Variants of a Minibinder Against FliS

The target is the flagellar secretion chaperone FliS from Desulfovibrionales.

Target sequence: MYSNAARAYFSTKVNTTSQEELVVMLFEAAIKFLEQAKIKIEEKDYQEKGNAISKTLDIIAELDSSLNTERGGEVAQNLHALYQFCQSRLLMANLKMDVQIIDEVIGMLKEVGSAFAEVIQSQKLK

Starting binder sequence: SDDDVDNEAAVKKMEPIIEMNQHIIKTGTPADAKAAKRILKAILRAAYKLTSDPELKKKFRDEYNAVD

Predicted starting complex, target first:
Amino acid sequence: MYSNAARAYFSTKVNTTSQEELVVMLFEAAIKFLEQAKIKIEEKDYQEKGNAISKTLDIIAELDSSLNTERGGEVAQNLHALYQFCQSRLLMANLKMDVQIIDEVIGMLKEVGSAFAEVIQSQKLK
Amino acid sequence: SDDDVDNEAAVKKMEPIIEMNQHIIKTGTPADAKAAKRILKAILRAAYKLTSDPELKKKFRDEYNAVD
Repeated sequence: MYSNAARAYFSTKVNTTSQEELVVMLFEAAIKFLEQAKIKIEEKDYQEKGNAISKTLDIIAELDSSLNTERGGEVAQNLHALYQFCQSRLLMANLKMDVQIIDEVIGMLKEVGSAFAEVIQSQKLK
Repeated sequence: SDDDVDNEAAVKKMEPIIEMNQHIIKTGTPADAKAAKRILKAILRAAYKLTSDPELKKKFRDEYNAVD
């Protein structure tokens, strides 16, 4: 499980390089599970589709709980809202078996994950 | 239709997120603005596809095209 390690990344204290890389890996894992969920919908494997979506929801909850929403500024507030939206959309995708909603969430997670990876890389190369 | 109702509810939830990213683009650091531009384009593209309201489609398309 990613929960405790990811929380350190969004602490109000100093973040480490390994914590930043863990956050990027969480985005990649969430996307991978959503790709699996799409496959399982096509295979009519509704138990494994539900499992894959549940794992994704757990990852998004961990990313959300790691935010410093109290004093983290507008970026943290923006991410919190986006994570809540993604979770709501995934619950709908699970109910409707809707692959298009899953693709929508994948697209958003890819852009957020890429943005974090660029920021992390930029800080290392300064 | 029921899908249209669900889609417009999703669009309504996306609007404050769109506005937050637009605000960060105007007021944030260059790095935050660059990230917000990528996120904003993704959200606008999704909102455009979801809405059936012609006025909202035009708004989201215009906002998407305005992101530089």

Every structure and every change in binding described here is a computational prediction, and none is confirmed by measurement.

1. Q: The starting binder is our parent sequence, and its D32, on helix 2, rests against target V75. How would binding shift if the binder took on D32L? A: It would likely weaken a great deal, so D32 stays. The mutant cannot be placed reliably on the target. Leucine looks like a natural partner for valine, so that contact alone does not explain the loss.

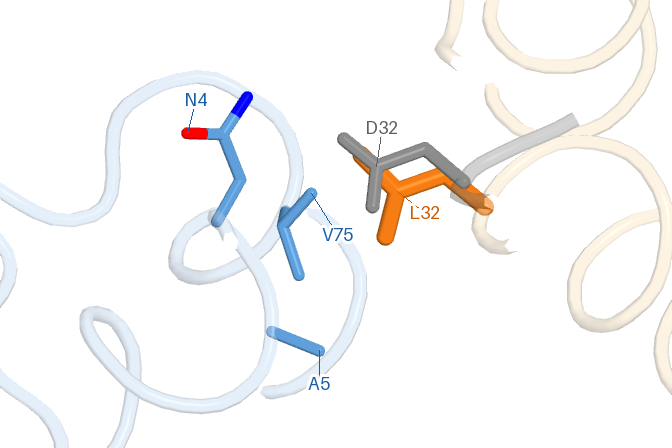
D32L, with the old side chain in gray, the new one in orange, and target N4, A5 and V75 in blue. In every panel, a dashed line is a polar contact in that particular model; the description keeps to bonds found in a majority of the models.

2. Q: Binder K13, on helix 1, lies against target F85. Would the K13I mutant bind better or worse than the parent sequence? A: Worse, by prediction, and no dependable bound arrangement emerges. A flexible side chain with a polar tip may suit this spot better than stiff, beta-branched isoleucine.

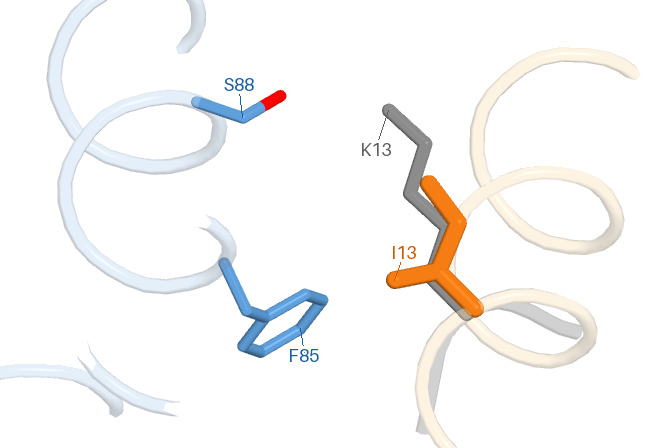
K13I beside target F85 and S88.

3. Q: Binder H23, on helix 1, hydrogen-bonds to target E74. What's the likely effect of H23R? A: Likely no real change, and the swap is not kept. Arginine still touches E74 without the hydrogen bond, which suggests that this bond is dispensable. Binder M20 also picks up a contact with target Q77.

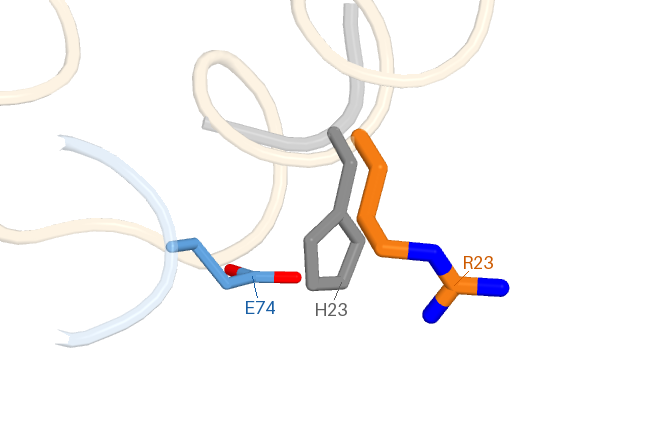
H23R beside target E74.

4. Q: On binder helix 1, M14 touches target F85 and N21 hydrogen-bonds to target N78. Does the M14L/N21Y mutant still hold onto the target as well as before? A: No, it is predicted to hold on less well, and its placement is uncertain. Bulky tyrosine may disrupt the pairing with N78, but this mutant alone cannot separate the two swaps.

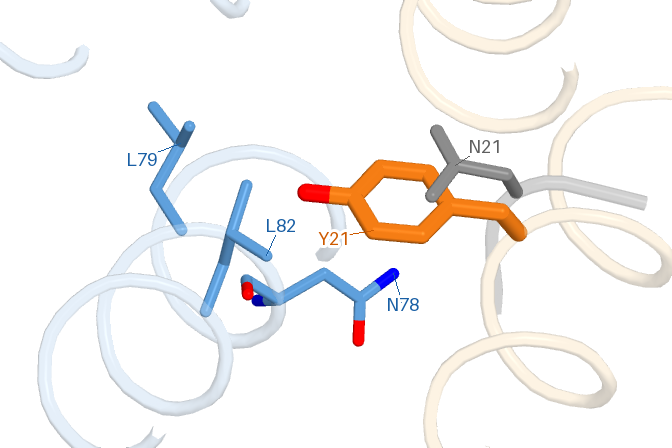
N21Y with target N78, L79 and L82.

5. Q: Binder A42, on helix 2, touches target E111. Is binding enhanced by A42Y? A: Yes, predicted binding is enhanced, and this mutant becomes the parent sequence. The tyrosine lies across target G107, M108 and E111 and hydrogen-bonds to the backbone of E104. Because glycine has no side chain, G107 probably leaves a hollow in the target helix that a ring can cover and alanine cannot.

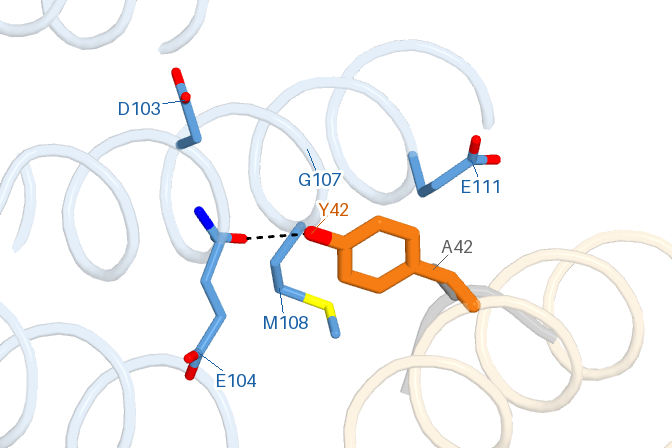
A42Y with target E104, G107, M108 and E111.

6. Q: Binder I17, on helix 1, nestles against target A81, L82 and F85, while K34, on helix 2, forms a salt bridge with target E118. How would binding shift with I17K/K34L? A: It would likely weaken sharply, with no trustworthy complex to inspect. One swap puts a charge in a hydrophobic patch and the other removes a charge pair, so either or both could be responsible.

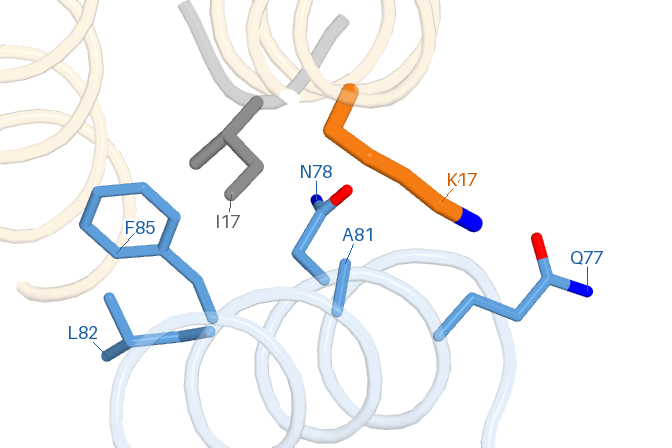
I17K with target A81, L82, F85 and their neighbors.

7. Q: Binder M14 leans on target F85. Would a mutant with M14L as its only new swap bind better or worse than the parent sequence? A: Far better, by prediction, and the swap is carried forward. Leucine keeps the F85 contact, while binder I17 loses its own. Being less flexible than methionine, leucine may settle against the ring at lower cost, though the contacts hardly explain so large a gain. This points to N21Y as the trouble in mutant 4, although that mutant also lacks Y42.

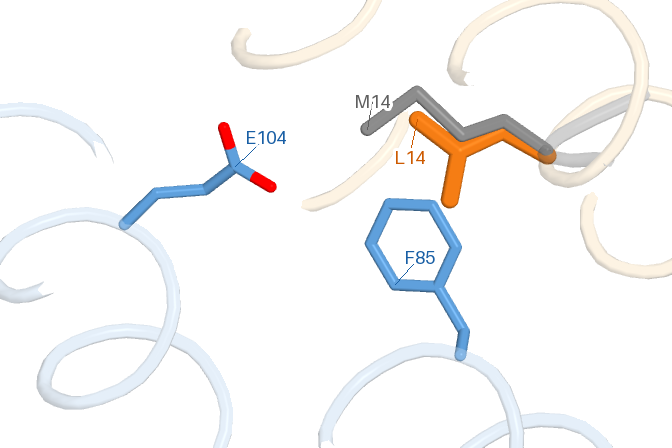
M14L with target F85 and E104.

8. Q: Binder I17 now sits against target A81 and L82. What's the likely effect of I17T? A: Likely a large loss in binding, and the binder finds no convincing position. Threonine is branched like isoleucine but smaller and polar, so this patch seems to need hydrophobic bulk. That reading also fits the mutant containing I17K.

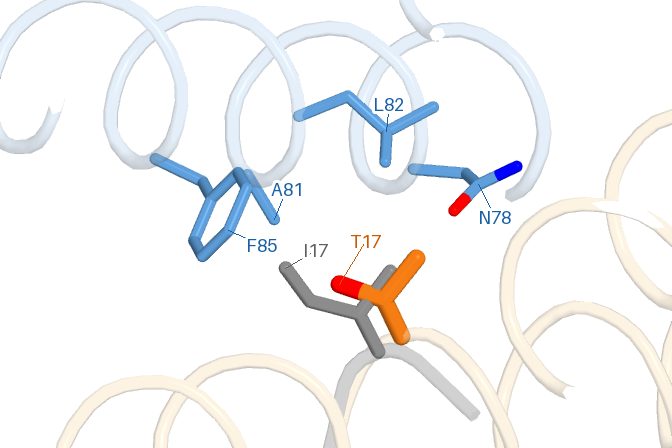
I17T with target N78, A81, L82 and F85.

9. Q: Binder D6, early in helix 1, touches target M92 and forms a salt bridge with target K96. Does the D6Q mutant hold on as well as before? A: No, it is expected to hold on less well. Glutamine keeps the M92 contact but loses the salt bridge and gains nothing in return, which may account for the drop. Binder K34 also loses touch with target E118.

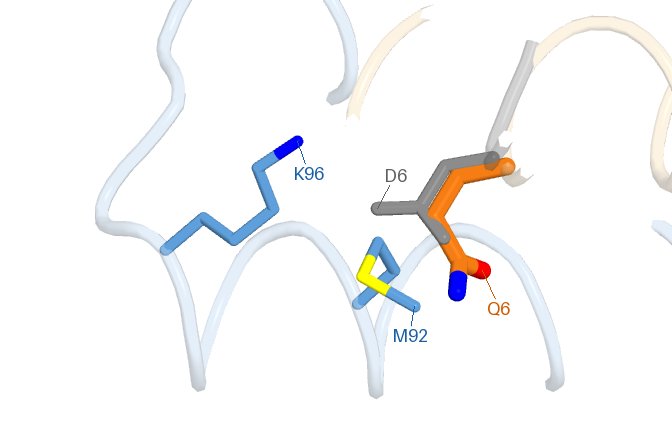
D6Q beside target M92 and K96.

10. Q: Binder M20, on helix 1, touches target Q77 and N78, while binder Y42 covers target G107, M108 and E111 and bonds to the E104 backbone. Is binding enhanced by M20Q/Y42F? A: No, predicted binding is greatly diminished. Q20 keeps only N78. F42 still touches E104, G107, M108 and E111 but has no hydroxyl for the hydrogen bond. Either loss could matter, and neither swap is tested alone.

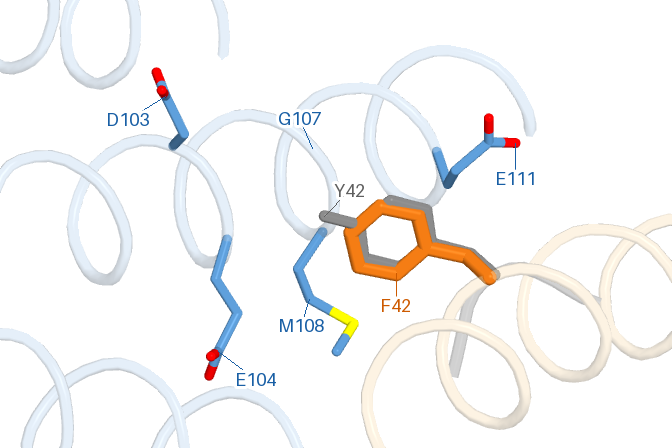
Y42F with target E104, G107, M108 and E111.

11. Q: Binder M20 lies along target Q77 and N78, and binder I43, on helix 2, meets target M108. How would binding shift if the binder took on M20V/I43Q? A: It would probably weaken severely, and the modelled complex is too uncertain to read. Valine shortens the reach of position 20, while glutamine brings a polar group up to a methionine. Both are plausible causes.

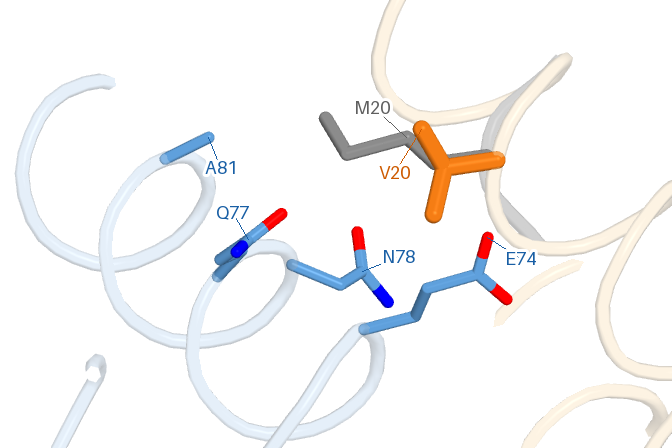
M20V with target E74, Q77, N78 and A81.

12. Q: Binder N21 hydrogen-bonds to target N78. Would the N21L mutant bind better or worse than the parent sequence? A: Far worse, by prediction, with no well-defined way of docking. Leucine is close to asparagine in size, but its side chain cannot form hydrogen bonds. Together with the mutant containing N21Y, this suggests that N78 needs a compact polar partner here.

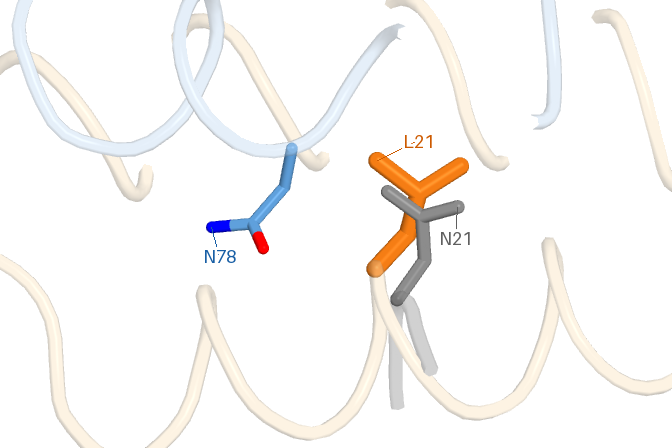
N21L beside target N78.

13. Q: Binder K13 now touches target F85 and hydrogen-bonds to target S88, while binder A46, on helix 2, has no consistent contact. What's the likely effect of K13Q/A46L? A: Likely a gain in binding, and both swaps enter the parent sequence. Q13 keeps F85 but gives up the S88 bond, and L46 reaches target F85 and E104. Binder I39 also gains target A115, and Y42 adds a hydrogen bond to the backbone of target M108. Leucine may fill space left empty by alanine, but neither swap can be credited alone.

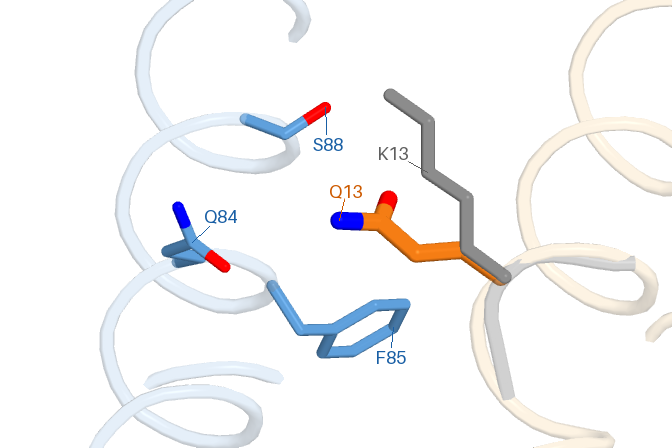
K13Q with target Q84, F85 and S88.

14. Q: In this parent sequence, binder H23 both rests on target E74 and hydrogen-bonds to it. Does the H23R mutant still hold on as well as before? A: Yes, just as well in the prediction, and H23 stays. Arginine now forms a salt bridge with E74. Water may compete for these charges, leaving little advantage over the histidine's bond.

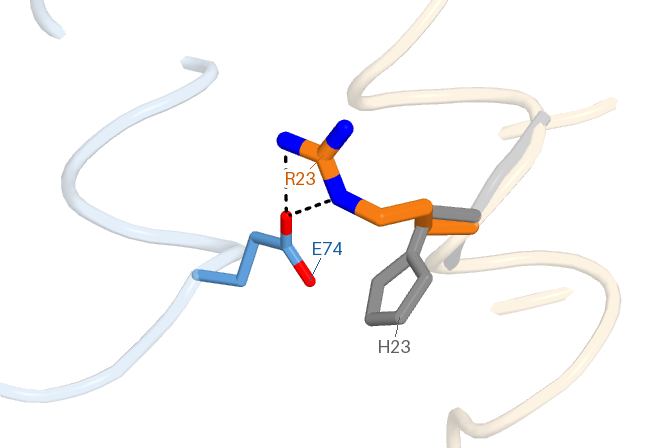
H23R next to target E74.

15. Q: Binder D6 still touches target M92 and pairs with target K96. Is binding enhanced by D6S? A: No, predicted binding is essentially unaltered, and D6 is retained. Serine keeps M92 and trades the salt bridge for a hydrogen bond to target R89. That compensation may be what D6Q lacks.

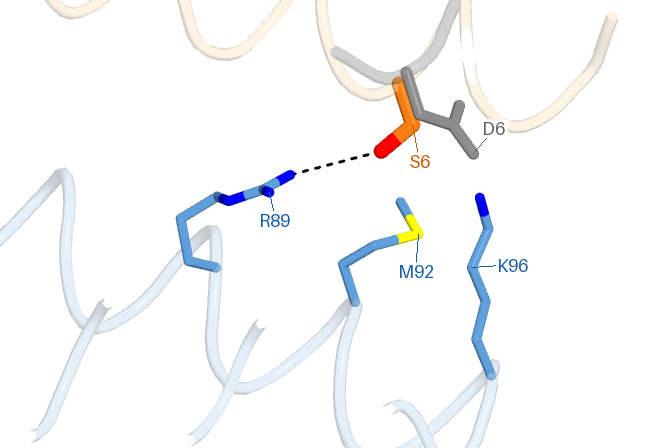
D6S with target R89, M92 and K96.

16. Q: Binder A35, on helix 2, touches target A115. How would binding shift with A35Y? A: It would probably not shift, so the parent sequence stands. Tyrosine keeps A115, reaches target V75 and L79, and hydrogen-bonds to target N78. However, binder M20 loses target E74 and binder I39 loses A115, so the gains and losses may cancel.

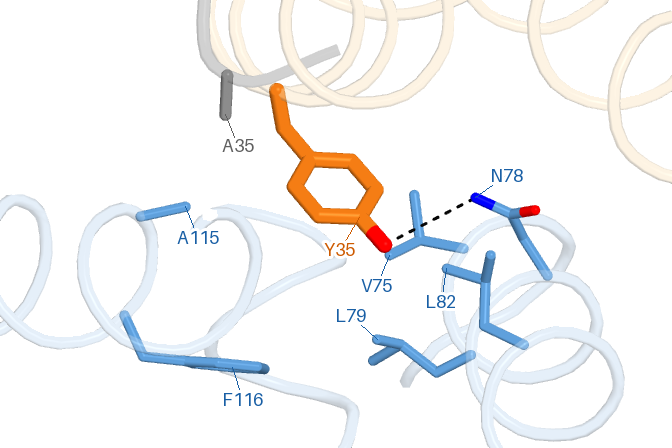
A35Y with target V75, N78, L79, A115 and their neighbors.

17. Q: Binder L14 sits against target F85, while binder A36, on helix 2, makes no lasting target contact. Would the L14H/A36L mutant bind better or worse than the parent sequence? A: Far worse, as computed, and no reliable complex emerges. Polar histidine may suit F85 poorly, or the larger residue at 36 may disturb the binder's own fold. The two effects cannot be told apart.

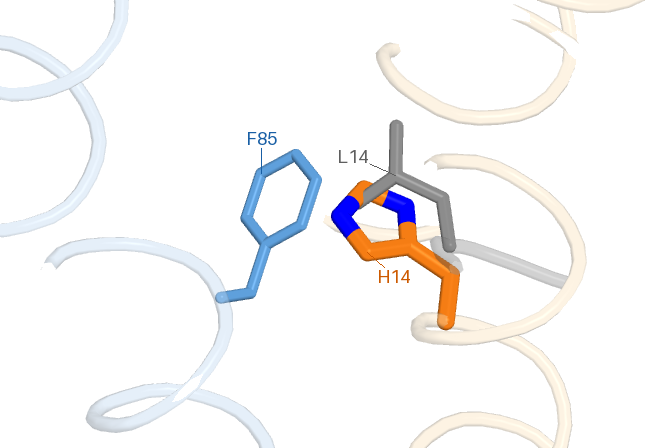
L14H beside target F85.

18. Q: Binder A35 has target A115 as its partner. What's the likely effect of A35F? A: Likely no real change, and alanine stays. The ring touches target A5, V75, L79, A115 and F116, but binder M20 and H23 no longer rest on target E74, and binder I39 loses A115. As with tyrosine, the added bulk seems to gain contacts at the expense of others.

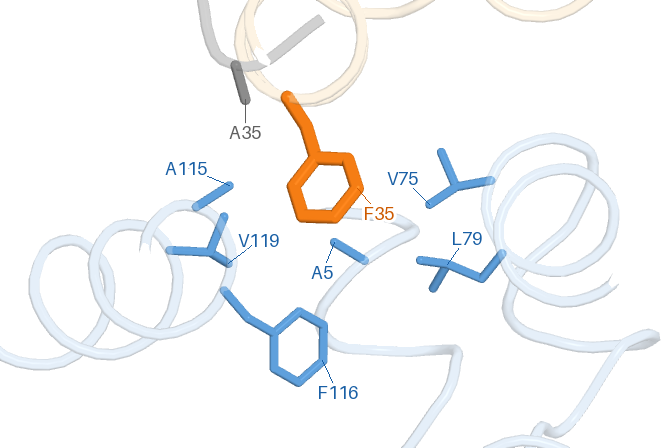
A35F with target A5, V75, L79, A115 and F116.

19. Q: Binder A35 offers target A115 just a methyl side chain. Does the A35G mutant still hold onto the target as well as before? A: Yes, it is predicted to hold just as well, and the swap is not adopted. Glycine only grazes target A115 and E118, while binder R38 gains a contact with target S114. With glycine, alanine and two aromatics faring alike, size appears to matter little here.

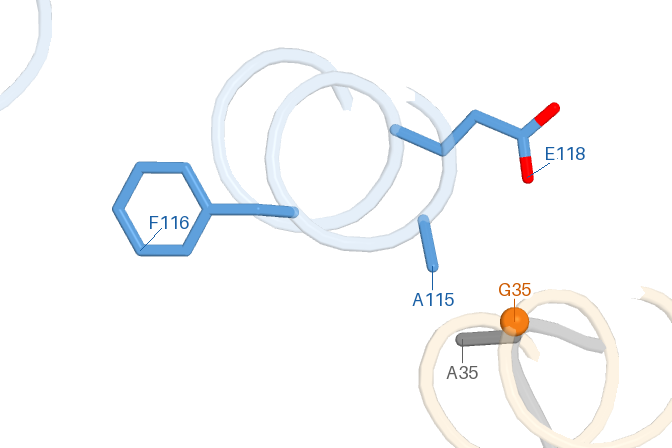
A35G with target A115, F116 and E118.

The best design overall is mutant 13, which carries K13Q/M14L/A42Y/A46L relative to the start. It is predicted to bind far better than the starting binder, and its interface is modelled with confidence.

Final binder sequence: SDDDVDNEAAVKQLEPIIEMNQHIIKTGTPADAKAAKRILKYILRLAYKLTSDPELKKKFRDEYNAVD

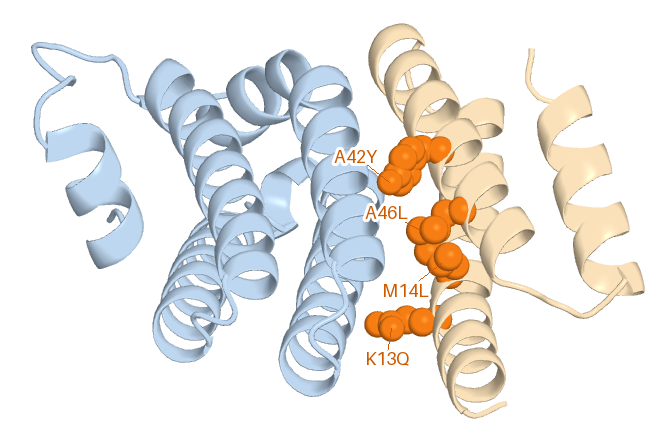
The whole final complex, with the target in pale blue, the binder in pale orange, and side chains that differ from the start as orange spheres.

So what does FliS want from a binder? The predictions favor hydrophobic cover for target A81, L82 and F85, with leucine at binder position 14 and isoleucine at 17. Binder Q13 and L46 also meet F85 and are favored as a pair. At binder position 42 they favor tyrosine, whose ring covers target G107, M108 and E111 while its hydroxyl reaches the target backbone. Binder I39 and I43 extend the nonpolar surface over target M108, V112 and A115, though neither is tested alone.

Among polar contacts, the predictions favor asparagine at binder position 21, facing target N78, and a short partner at 6, either aspartate for target K96 or serine for target R89. They also favor keeping binder D32 and, less certainly, M20, which is only ever changed alongside another residue. Binder position 23 accepts histidine or arginine, and 35 accepts small or aromatic side chains.

The swaps to avoid, by these predictions, are a polar residue at binder position 17, leucine at 21 or 32, isoleucine at 13 and glutamine at 6. Paired swaps also cast doubt on tyrosine at 21, polar residues at 14 and 43, and removing the hydroxyl at 42. Extra bulk brings no predicted gain where, as at 35, the new contacts displace existing ones.